Side-chain preferences at the interface of a minibinder with a methyltransferase

The target is a type 11 methyltransferase from Alphaproteobacteria.

Target sequence: MGDYLTLEPSAGTGQLARALIAAGHSPQELTMIERHHALAAALRKIGPTIHRCFLDYAEDVKGRAVFPRIVMNPPFRDVRKHIEAAHSLLDRGGHMEPATLVALVPVTFEHPEAEHLETLPPDTFSTARVHTKIIRIRR

Starting minibinder sequence: MSRFRREFDDDDWRVLALLAFVAGQLLAAGGDDDEVAERVEELAREAFSKPTYEERREFVRRRLR

Structure prediction before any mutation:
Amino acid sequence: MGDYLTLEPSAGTGQLARALIAAGHSPQELTMIERHHALAAALRKIGPTIHRCFLDYAEDVKGRAVFPRIVMNPPFRDVRKHIEAAHSLLDRGGHMEPATLVALVPVTFEHPEAEHLETLPPDTFSTARVHTKIIRIRR
Amino acid sequence: MSRFRREFDDDDWRVLALLAFVAGQLLAAGGDDDEVAERVEELAREAFSKPTYEERREFVRRRLR
């Protein structure tokens, strides 16, 4: 395992990926998953991109592919499924530091291994009244 | 290779999650995908030019409100 890979499971239009690169992250160590064809094509301009539904991808590679770093802003409708899928891929991959998953989730979301990092302001991205927080899961 | 060689610590990941939140707000407000991506990229560059987590976090949080 030589690379220090970062997975972004629902990359969308690449806002977080571009922020990672601007902050100093290597584009080649970023793996993005995006189900929409046109979005995935655009993401390939900035780094490795897999044109798949993340839940399907995770099930296919479970037990084989691992990622020491995961950063995600999952769809809140299926947040538990996305977090569990990402958690199943979380592994140090031979690195000394614990593997780390950081996610934006509804504040009501709970996971036994989740550490609360920060509660965000109540006026969030959607027209639904969604209160969100940042969590971390280490392995 | 950059001096930012890979070791984003816990505080860095917190700042990155705040930037993802900013992106979501801009898209929900009807922002163009490319313009939102460029905006968030610039915010990340500016935030990570600051020496401390508190400065990075405060910089990004001001852009939420």
């Amino acid at each position: 395992m030589g690379d220090y890979l970062t997975l972004e499971p629902s990359a969308g239009t690449g806002q977080l990926a571009r922020a990672l690169i601007a902050a100093g992250h290597s584009p080649q160590e970023l793996t993005m998953i995006e189900r929409h064809h046109a979005l995935a094509a655009a993401l390939r301009k900035i780094g490795p991109t897999i044109h798949r539904c993340f839940l399907d991808y995770a099930e296919d590679v479970k037990g084989r592919a691992v990622f020491p770093r995961i950063v995600m802003n999952p769809p809140f409708r299926d947040v538990r499924k996305h977090i569990e899928a990402a958690h199943s891929l979380l592994d140090r991959g031979g690195h000394m530091e614990p593997a780390t998953l950081v996610a934006l989730v509804p504040v009501t979301f709970e996971h036994p291994e989740a550490e609360h990092l920060e509660t965000l302001p109540p006026d969030t991205f959607s027209t639904a009244r969604v209160h969100t927080k940042i969590i971390r899961i280490r392995r | 290779m950059s001096r930012f060689r890979r070791e984003f610590d816990d505080d860095d990941w917190r700042v990155l999650a705040l930037l993802a939140f900013v992106a979501g707000q801009l898209l929900a407000a009807g922002g163009d995908d490319d313009e939102v991506a460029e905006r968030v990229e610039e915010l990340a560059r500016e935030a990570f030019s600051k020496p401390t987590y508190e400065e990075r976090r405060e910089f990004v949080r001001r852009r939420l409100r």

All structures and binding effects described here are computed predictions, and none has been measured.

The first variant mutates Arg14 to His in helix 1 of the binder, where the arginine lies against Leu117 on a target strand. Predicted affinity rises sharply, and the variant becomes the current lead. His14 keeps the Leu117 contact and also meets the target's Glu118, forming a hydrogen bond with it. A compact ring that offers both a flat face and a polar nitrogen probably suits this pair of neighbors better than a long, flexible chain does. Contacts also appear elsewhere, including a backbone hydrogen bond between binder Asp33 and target Gln15.

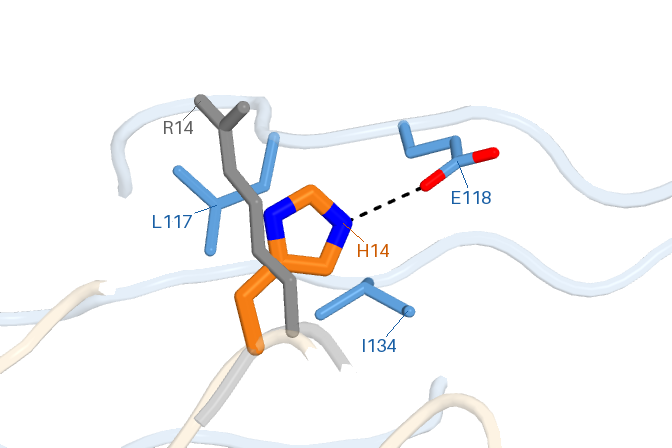
Arg14 to His near Leu117, Glu118 and Ile134, with the old side chain in gray, the new one in orange and target residues in blue. These views use one predicted model apiece and draw its polar contacts as dashes; the text counts only contacts that most of the models share.

Further along helix 1, the binder's Gln25 only grazes the target loop residues Pro122, Asp123 and Phe125. With the mutation Gln25 to Leu, the design scores below the current lead. The leucine settles against Asp123, and binder Phe21 loses touch with target Thr132. A nonpolar side chain is likely a poor partner for an acidic one.

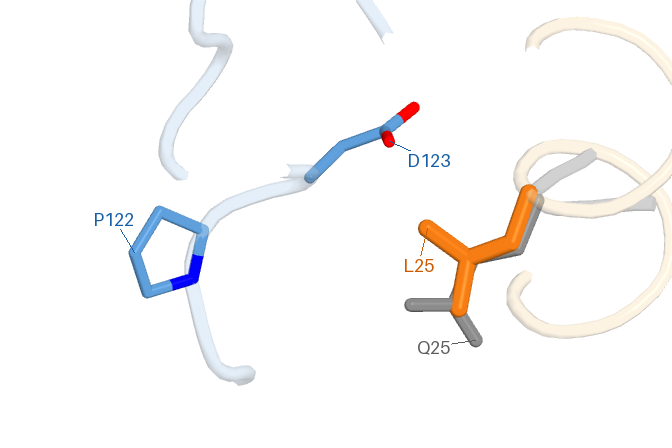
Gln25 to Leu beside target Pro122 and Asp123.

The mutation His14 to Val replaces the binder ring that contacts target Leu117 and hydrogen bonds to Glu118. This variant ranks worse, so the histidine stays. The binder shifts on the target, and Val14 meets Arg136 instead of either former partner. Valine cannot form a side-chain hydrogen bond, which supports the inference that the link to Glu118 helps hold the binder in place.

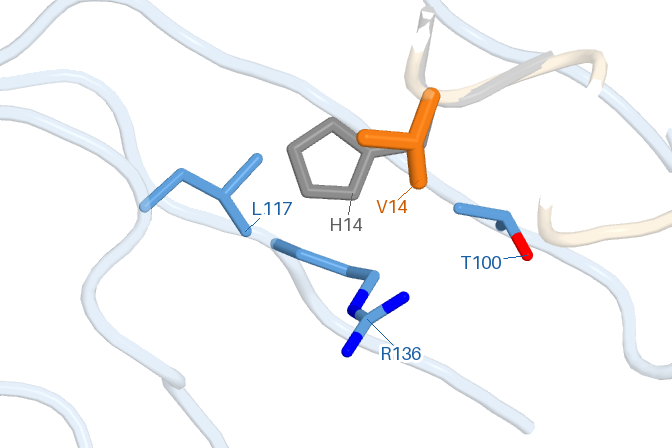
His14 to Val, with the old binder laid onto the new pose and target Thr100, Leu117 and Arg136 drawn.

In helix 2, the binder's Phe48 rests on Ala23 of a target helix. Changing Phe48 to Met lowers predicted affinity, and the mutation is dropped. Methionine reaches the same alanine, so the contacts do not explain the loss, although a rigid ring may cover this small nonpolar patch more effectively.

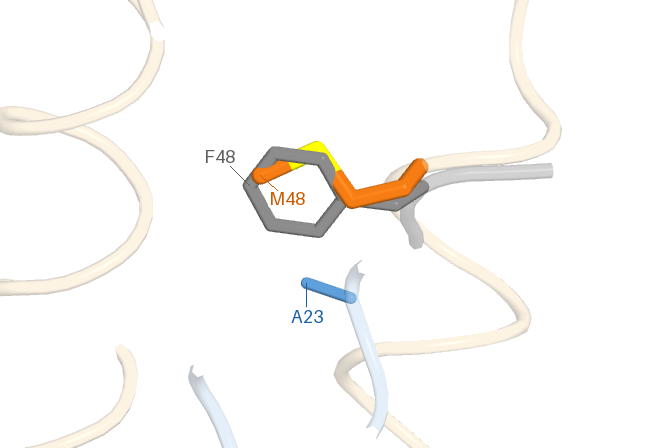
Phe48 to Met next to target Ala23.

The next variant mutates Arg61 to Gly in helix 3, where the binder's arginine leans on target Glu118 and forms a salt bridge with it. It scores below the current lead. Gly61 has no lasting contact with the target. The lost charge pair is the likely cause, and glycine's tendency to destabilize helices may add to it.

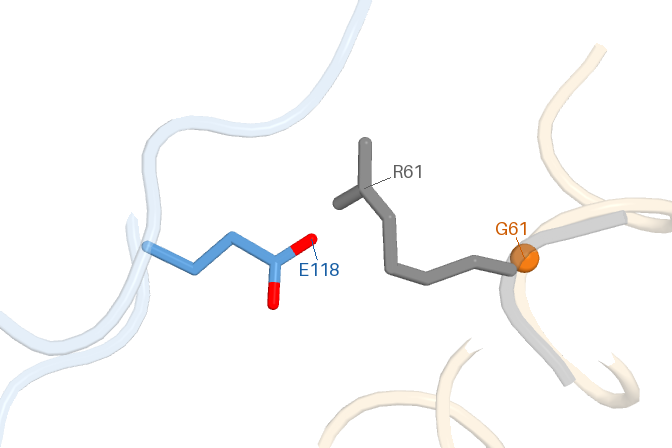
Arg61 to Gly near target Glu118.

Arg5, in the binder's N-terminal loop, touches target Gly24 and shares a backbone-to-backbone hydrogen bond with it. Mutating Arg5 to Ala leaves predicted affinity essentially unchanged, and the current lead is retained. Ala5 contacts the neighboring His25 of the target instead. The long, charged side chain appears to be dispensable here.

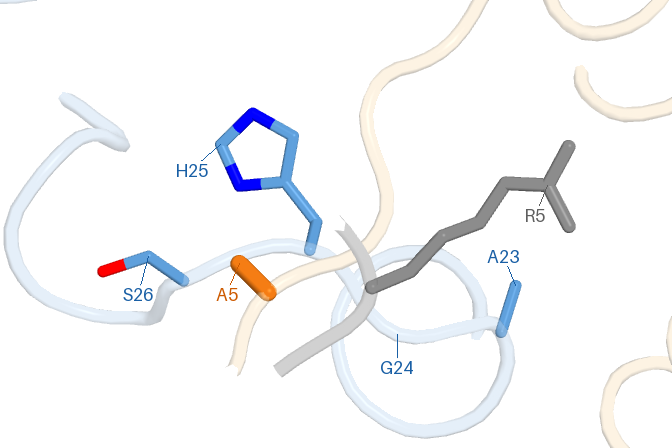
Arg5 to Ala alongside target Ala23, Gly24, His25 and Ser26.

A second mutation at this position, Arg5 to His, again replaces the binder residue that lies against target Gly24. The variant ranks better and takes over as the current lead. His5 makes no steady contact with the target in this model, while binder Arg6 picks up the contact with Gly24 and binder Phe4 leaves target Ser26. The loop may be settling differently, but these contacts do not account for the gain.

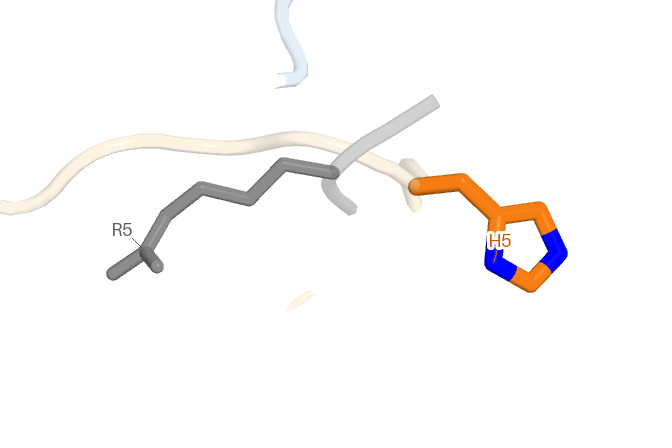
Arg5 to His, with the old binder laid onto the new pose and no target residue close enough to be drawn.

In the same binder loop, Phe8 spans the target's Leu20, Ala23, Gly24 and His25, where a helix ends. With Phe8 to Ile, predicted affinity falls steeply, and the phenylalanine is kept. The binder moves to a different pose, in which Ile8 has left this patch and has only a backbone hydrogen bond with target Arg69. Isoleucine branches close to the backbone and may be the wrong shape for the site.

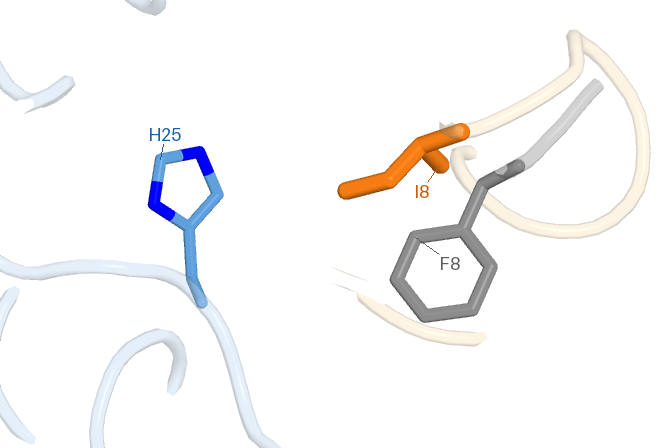
Phe8 to Ile near target His25, with the old binder laid onto the new pose.

Ala37 in binder helix 2 sits against Gln15 and Arg18 of the target helix. The variant carrying Ala37 to Gln scores far below the current lead. Gln37 retains only the Arg18 contact, and nearby binder Asp33 loses both its contact with target Thr13 and its hydrogen bond with Gln15. The helices probably approach too closely here to admit a longer side chain.

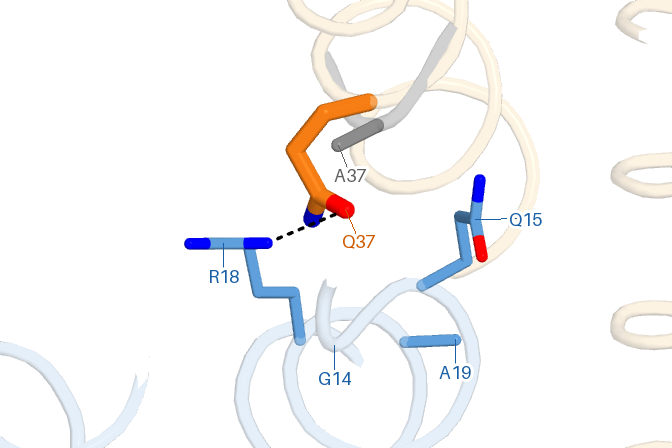
Ala37 to Gln facing target Gly14, Gln15, Arg18 and Ala19.

The mutation Ala17 to Val enlarges a helix 1 residue of the binder that touches Ile134 on a target strand. The design ranks worse and is set aside. Val17 reaches target Val102 and Leu104 as well as Ile134, but binder Phe21 parts from target Thr132 and binder Ala37 from target Gln15. The added bulk may wedge the surfaces apart, so extra nonpolar contact at one position need not improve the overall fit.

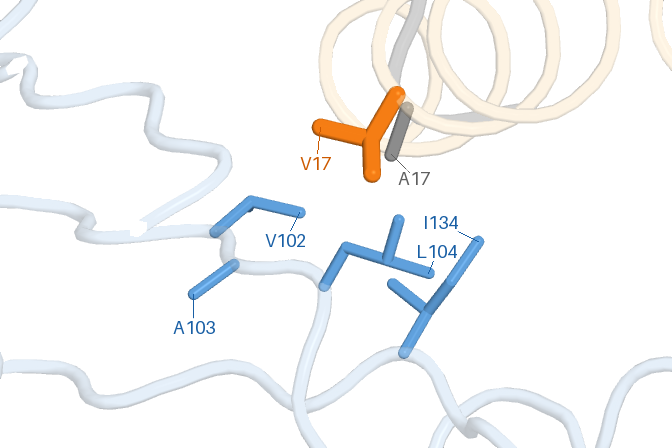
Ala17 to Val among target Val102, Ala103, Leu104 and Ile134.

Trp13, also in binder helix 1, occupies a largely nonpolar site formed by the target's Thr6, Leu20, His25, Arg69, Val71 and Val102. On mutating Trp13 to Phe, predicted affinity rises, making this variant the current lead. Phe13 keeps all of these partners except His25. Binder Leu16 now reaches target Ala19, and binder Ala37 forms a backbone hydrogen bond with target Gln15, although binder Phe21 loses target Leu104. The smaller ring plausibly fills the site while letting the binder sit closer to the target helix.

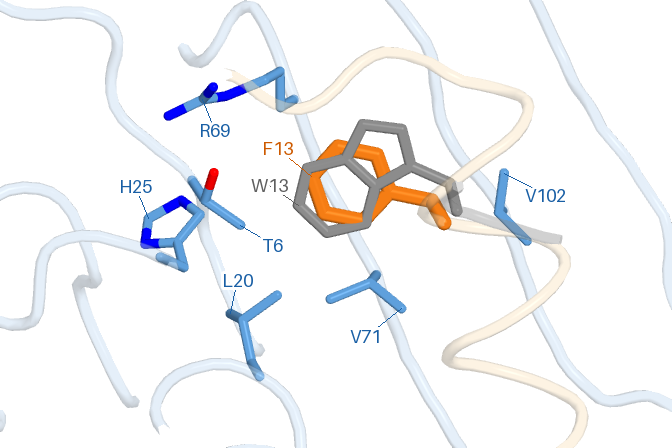
Trp13 to Phe surrounded by target Thr6, Leu20, His25, Arg69, Val71 and Val102.

Phe8 to Leu revisits the binder loop residue that covers target Leu20, Ala23, Gly24 and His25. The variant scores about level with the current lead and is not adopted. Leu8 holds only the His25 contact, so an aromatic ring does not seem essential. Leucine, like phenylalanine, branches further from the backbone than isoleucine, which may explain why it is tolerated, though the isoleucine variant still had Trp13.

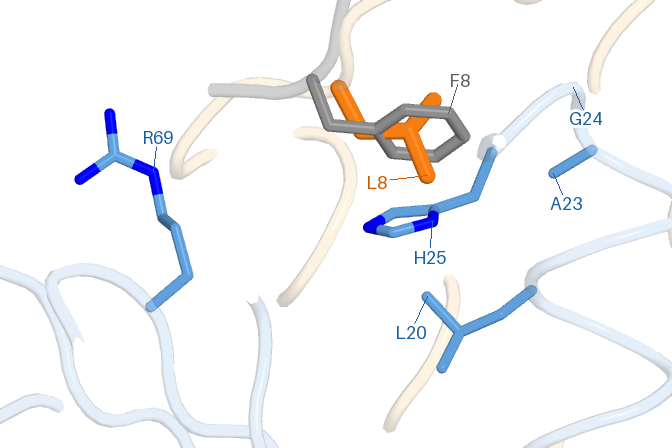
Phe8 to Leu near target Leu20, Ala23, Gly24, His25 and Arg69.

Near the start of helix 1, binder Asp10 touches target Thr100 and forms salt bridges with Arg136 and Arg138. Mutating Asp10 to Glu makes no appreciable difference to the ranking, and the aspartate remains. Glu10 reproduces the same interactions, presumably because the flexible arginines can accommodate an acid of either length.

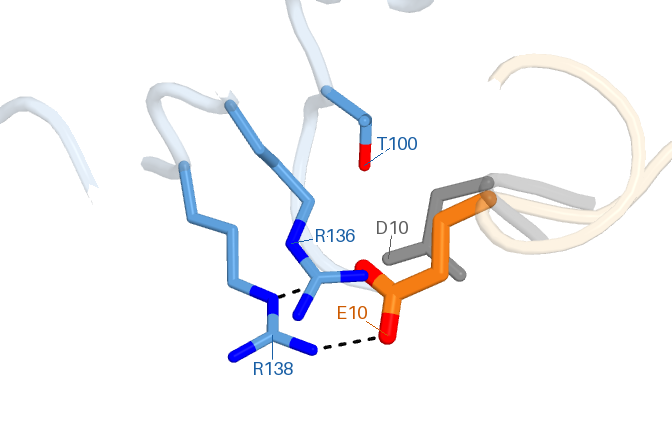
Asp10 to Glu with target Thr100, Arg136 and Arg138.

The mutation Ala37 to Gly removes the methyl group from a binder residue that contacts target Arg18 and has a backbone hydrogen bond with Gln15. Predicted affinity holds roughly steady, leaving the current lead in place. Gly37 preserves the hydrogen bond and gives up Arg18, while binder Leu19 and Val40 come into contact with target Ala19. Taken with the glutamine variant, this suggests that small size is the main requirement.

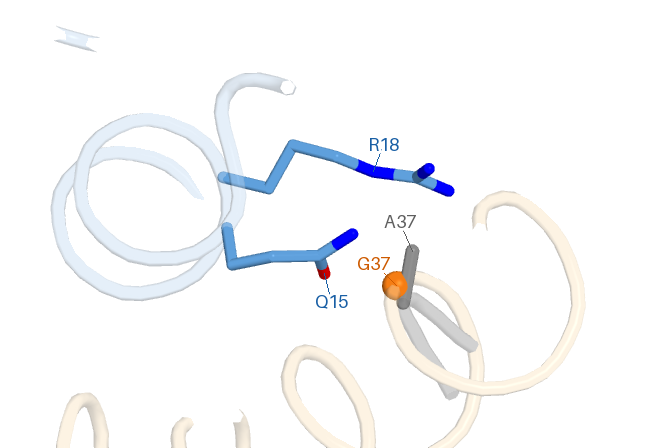
Ala37 to Gly opposite target Gln15 and Arg18.

Phe4, in the binder's N-terminal loop, has no persistent partner on the target in the current lead. With Phe4 to Lys the design ranks much the same, and the mutation is not carried forward. Lys4 also stays clear of the target, which probably explains why so large a chemical change has so little effect.

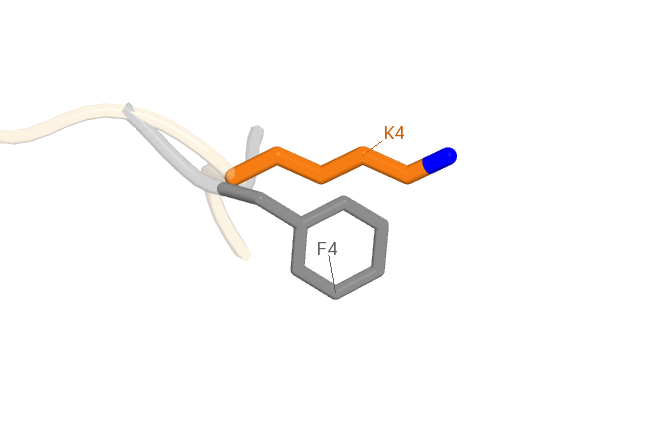
Phe4 to Lys, with no target residue close enough to be drawn.

The mutation Glu38 to Asp shortens an acidic residue in binder helix 2 that has no stable contact with the target. The variant scores on a par with the current lead, which is kept. Asp38 gains a salt bridge with target Arg18, but the hydrogen bond between binder Ala37 and target Gln15 disappears. The two changes may offset each other, or the new charge pair may be worth little in competition with water.

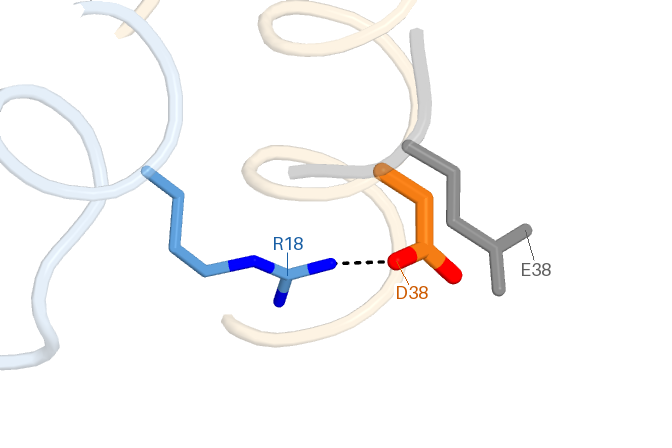
Glu38 to Asp near target Arg18.

The best design overall carries Arg5 to His, Trp13 to Phe and Arg14 to His. It ranks far better than the starting design, and its interface is predicted with confidence. In this final model, binder His5 lies against target His25 and Ser26.

Final minibinder sequence: MSRFHREFDDDDFHVLALLAFVAGQLLAAGGDDDEVAERVEELAREAFSKPTYEERREFVRRRLR

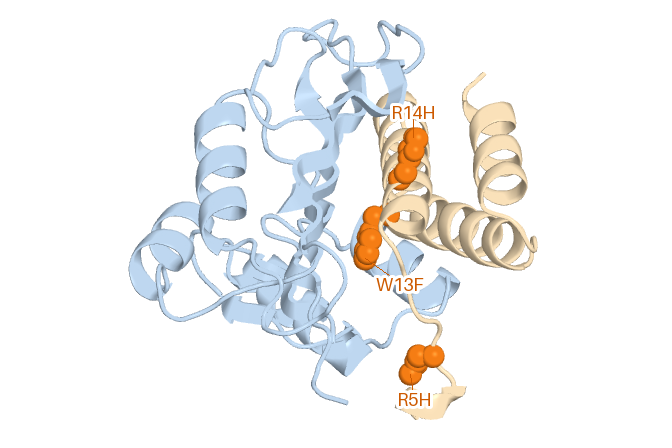
The final complex, with the target in pale blue, the binder in pale orange and the side chains that differ from the start as orange spheres.

Against this target, the predictions favor a binder whose first helix fits closely against the nonpolar residues of the target's strands and adjoining helix. At binder position 13, phenylalanine is preferred to tryptophan in the site around target Leu20, Val71 and Val102. At position 14, histidine is preferred to arginine or valine, and it gives the largest predicted gain, probably by pairing contact with Leu117 and a hydrogen bond to Glu118. Charged partners border this core: binder Arg61 is worth keeping opposite Glu118, and either acid serves at position 10 opposite Arg136 and Arg138.

Where the surfaces meet closely, the predictions favor small side chains, with alanine at binder position 17 and alanine or glycine at 37. Around target Ala23 and His25, they favor phenylalanine at binder position 48 and phenylalanine or leucine at 8. Histidine is preferred at position 5 for reasons that remain unclear, while positions 4 and 38 tolerate the changes tried. The choices to avoid are added bulk at 17 or 37, isoleucine at 8, methionine at 48, leucine at 25 beside the target's Asp123, and the loss of the polar links from positions 14 and 61 to the target's Glu118.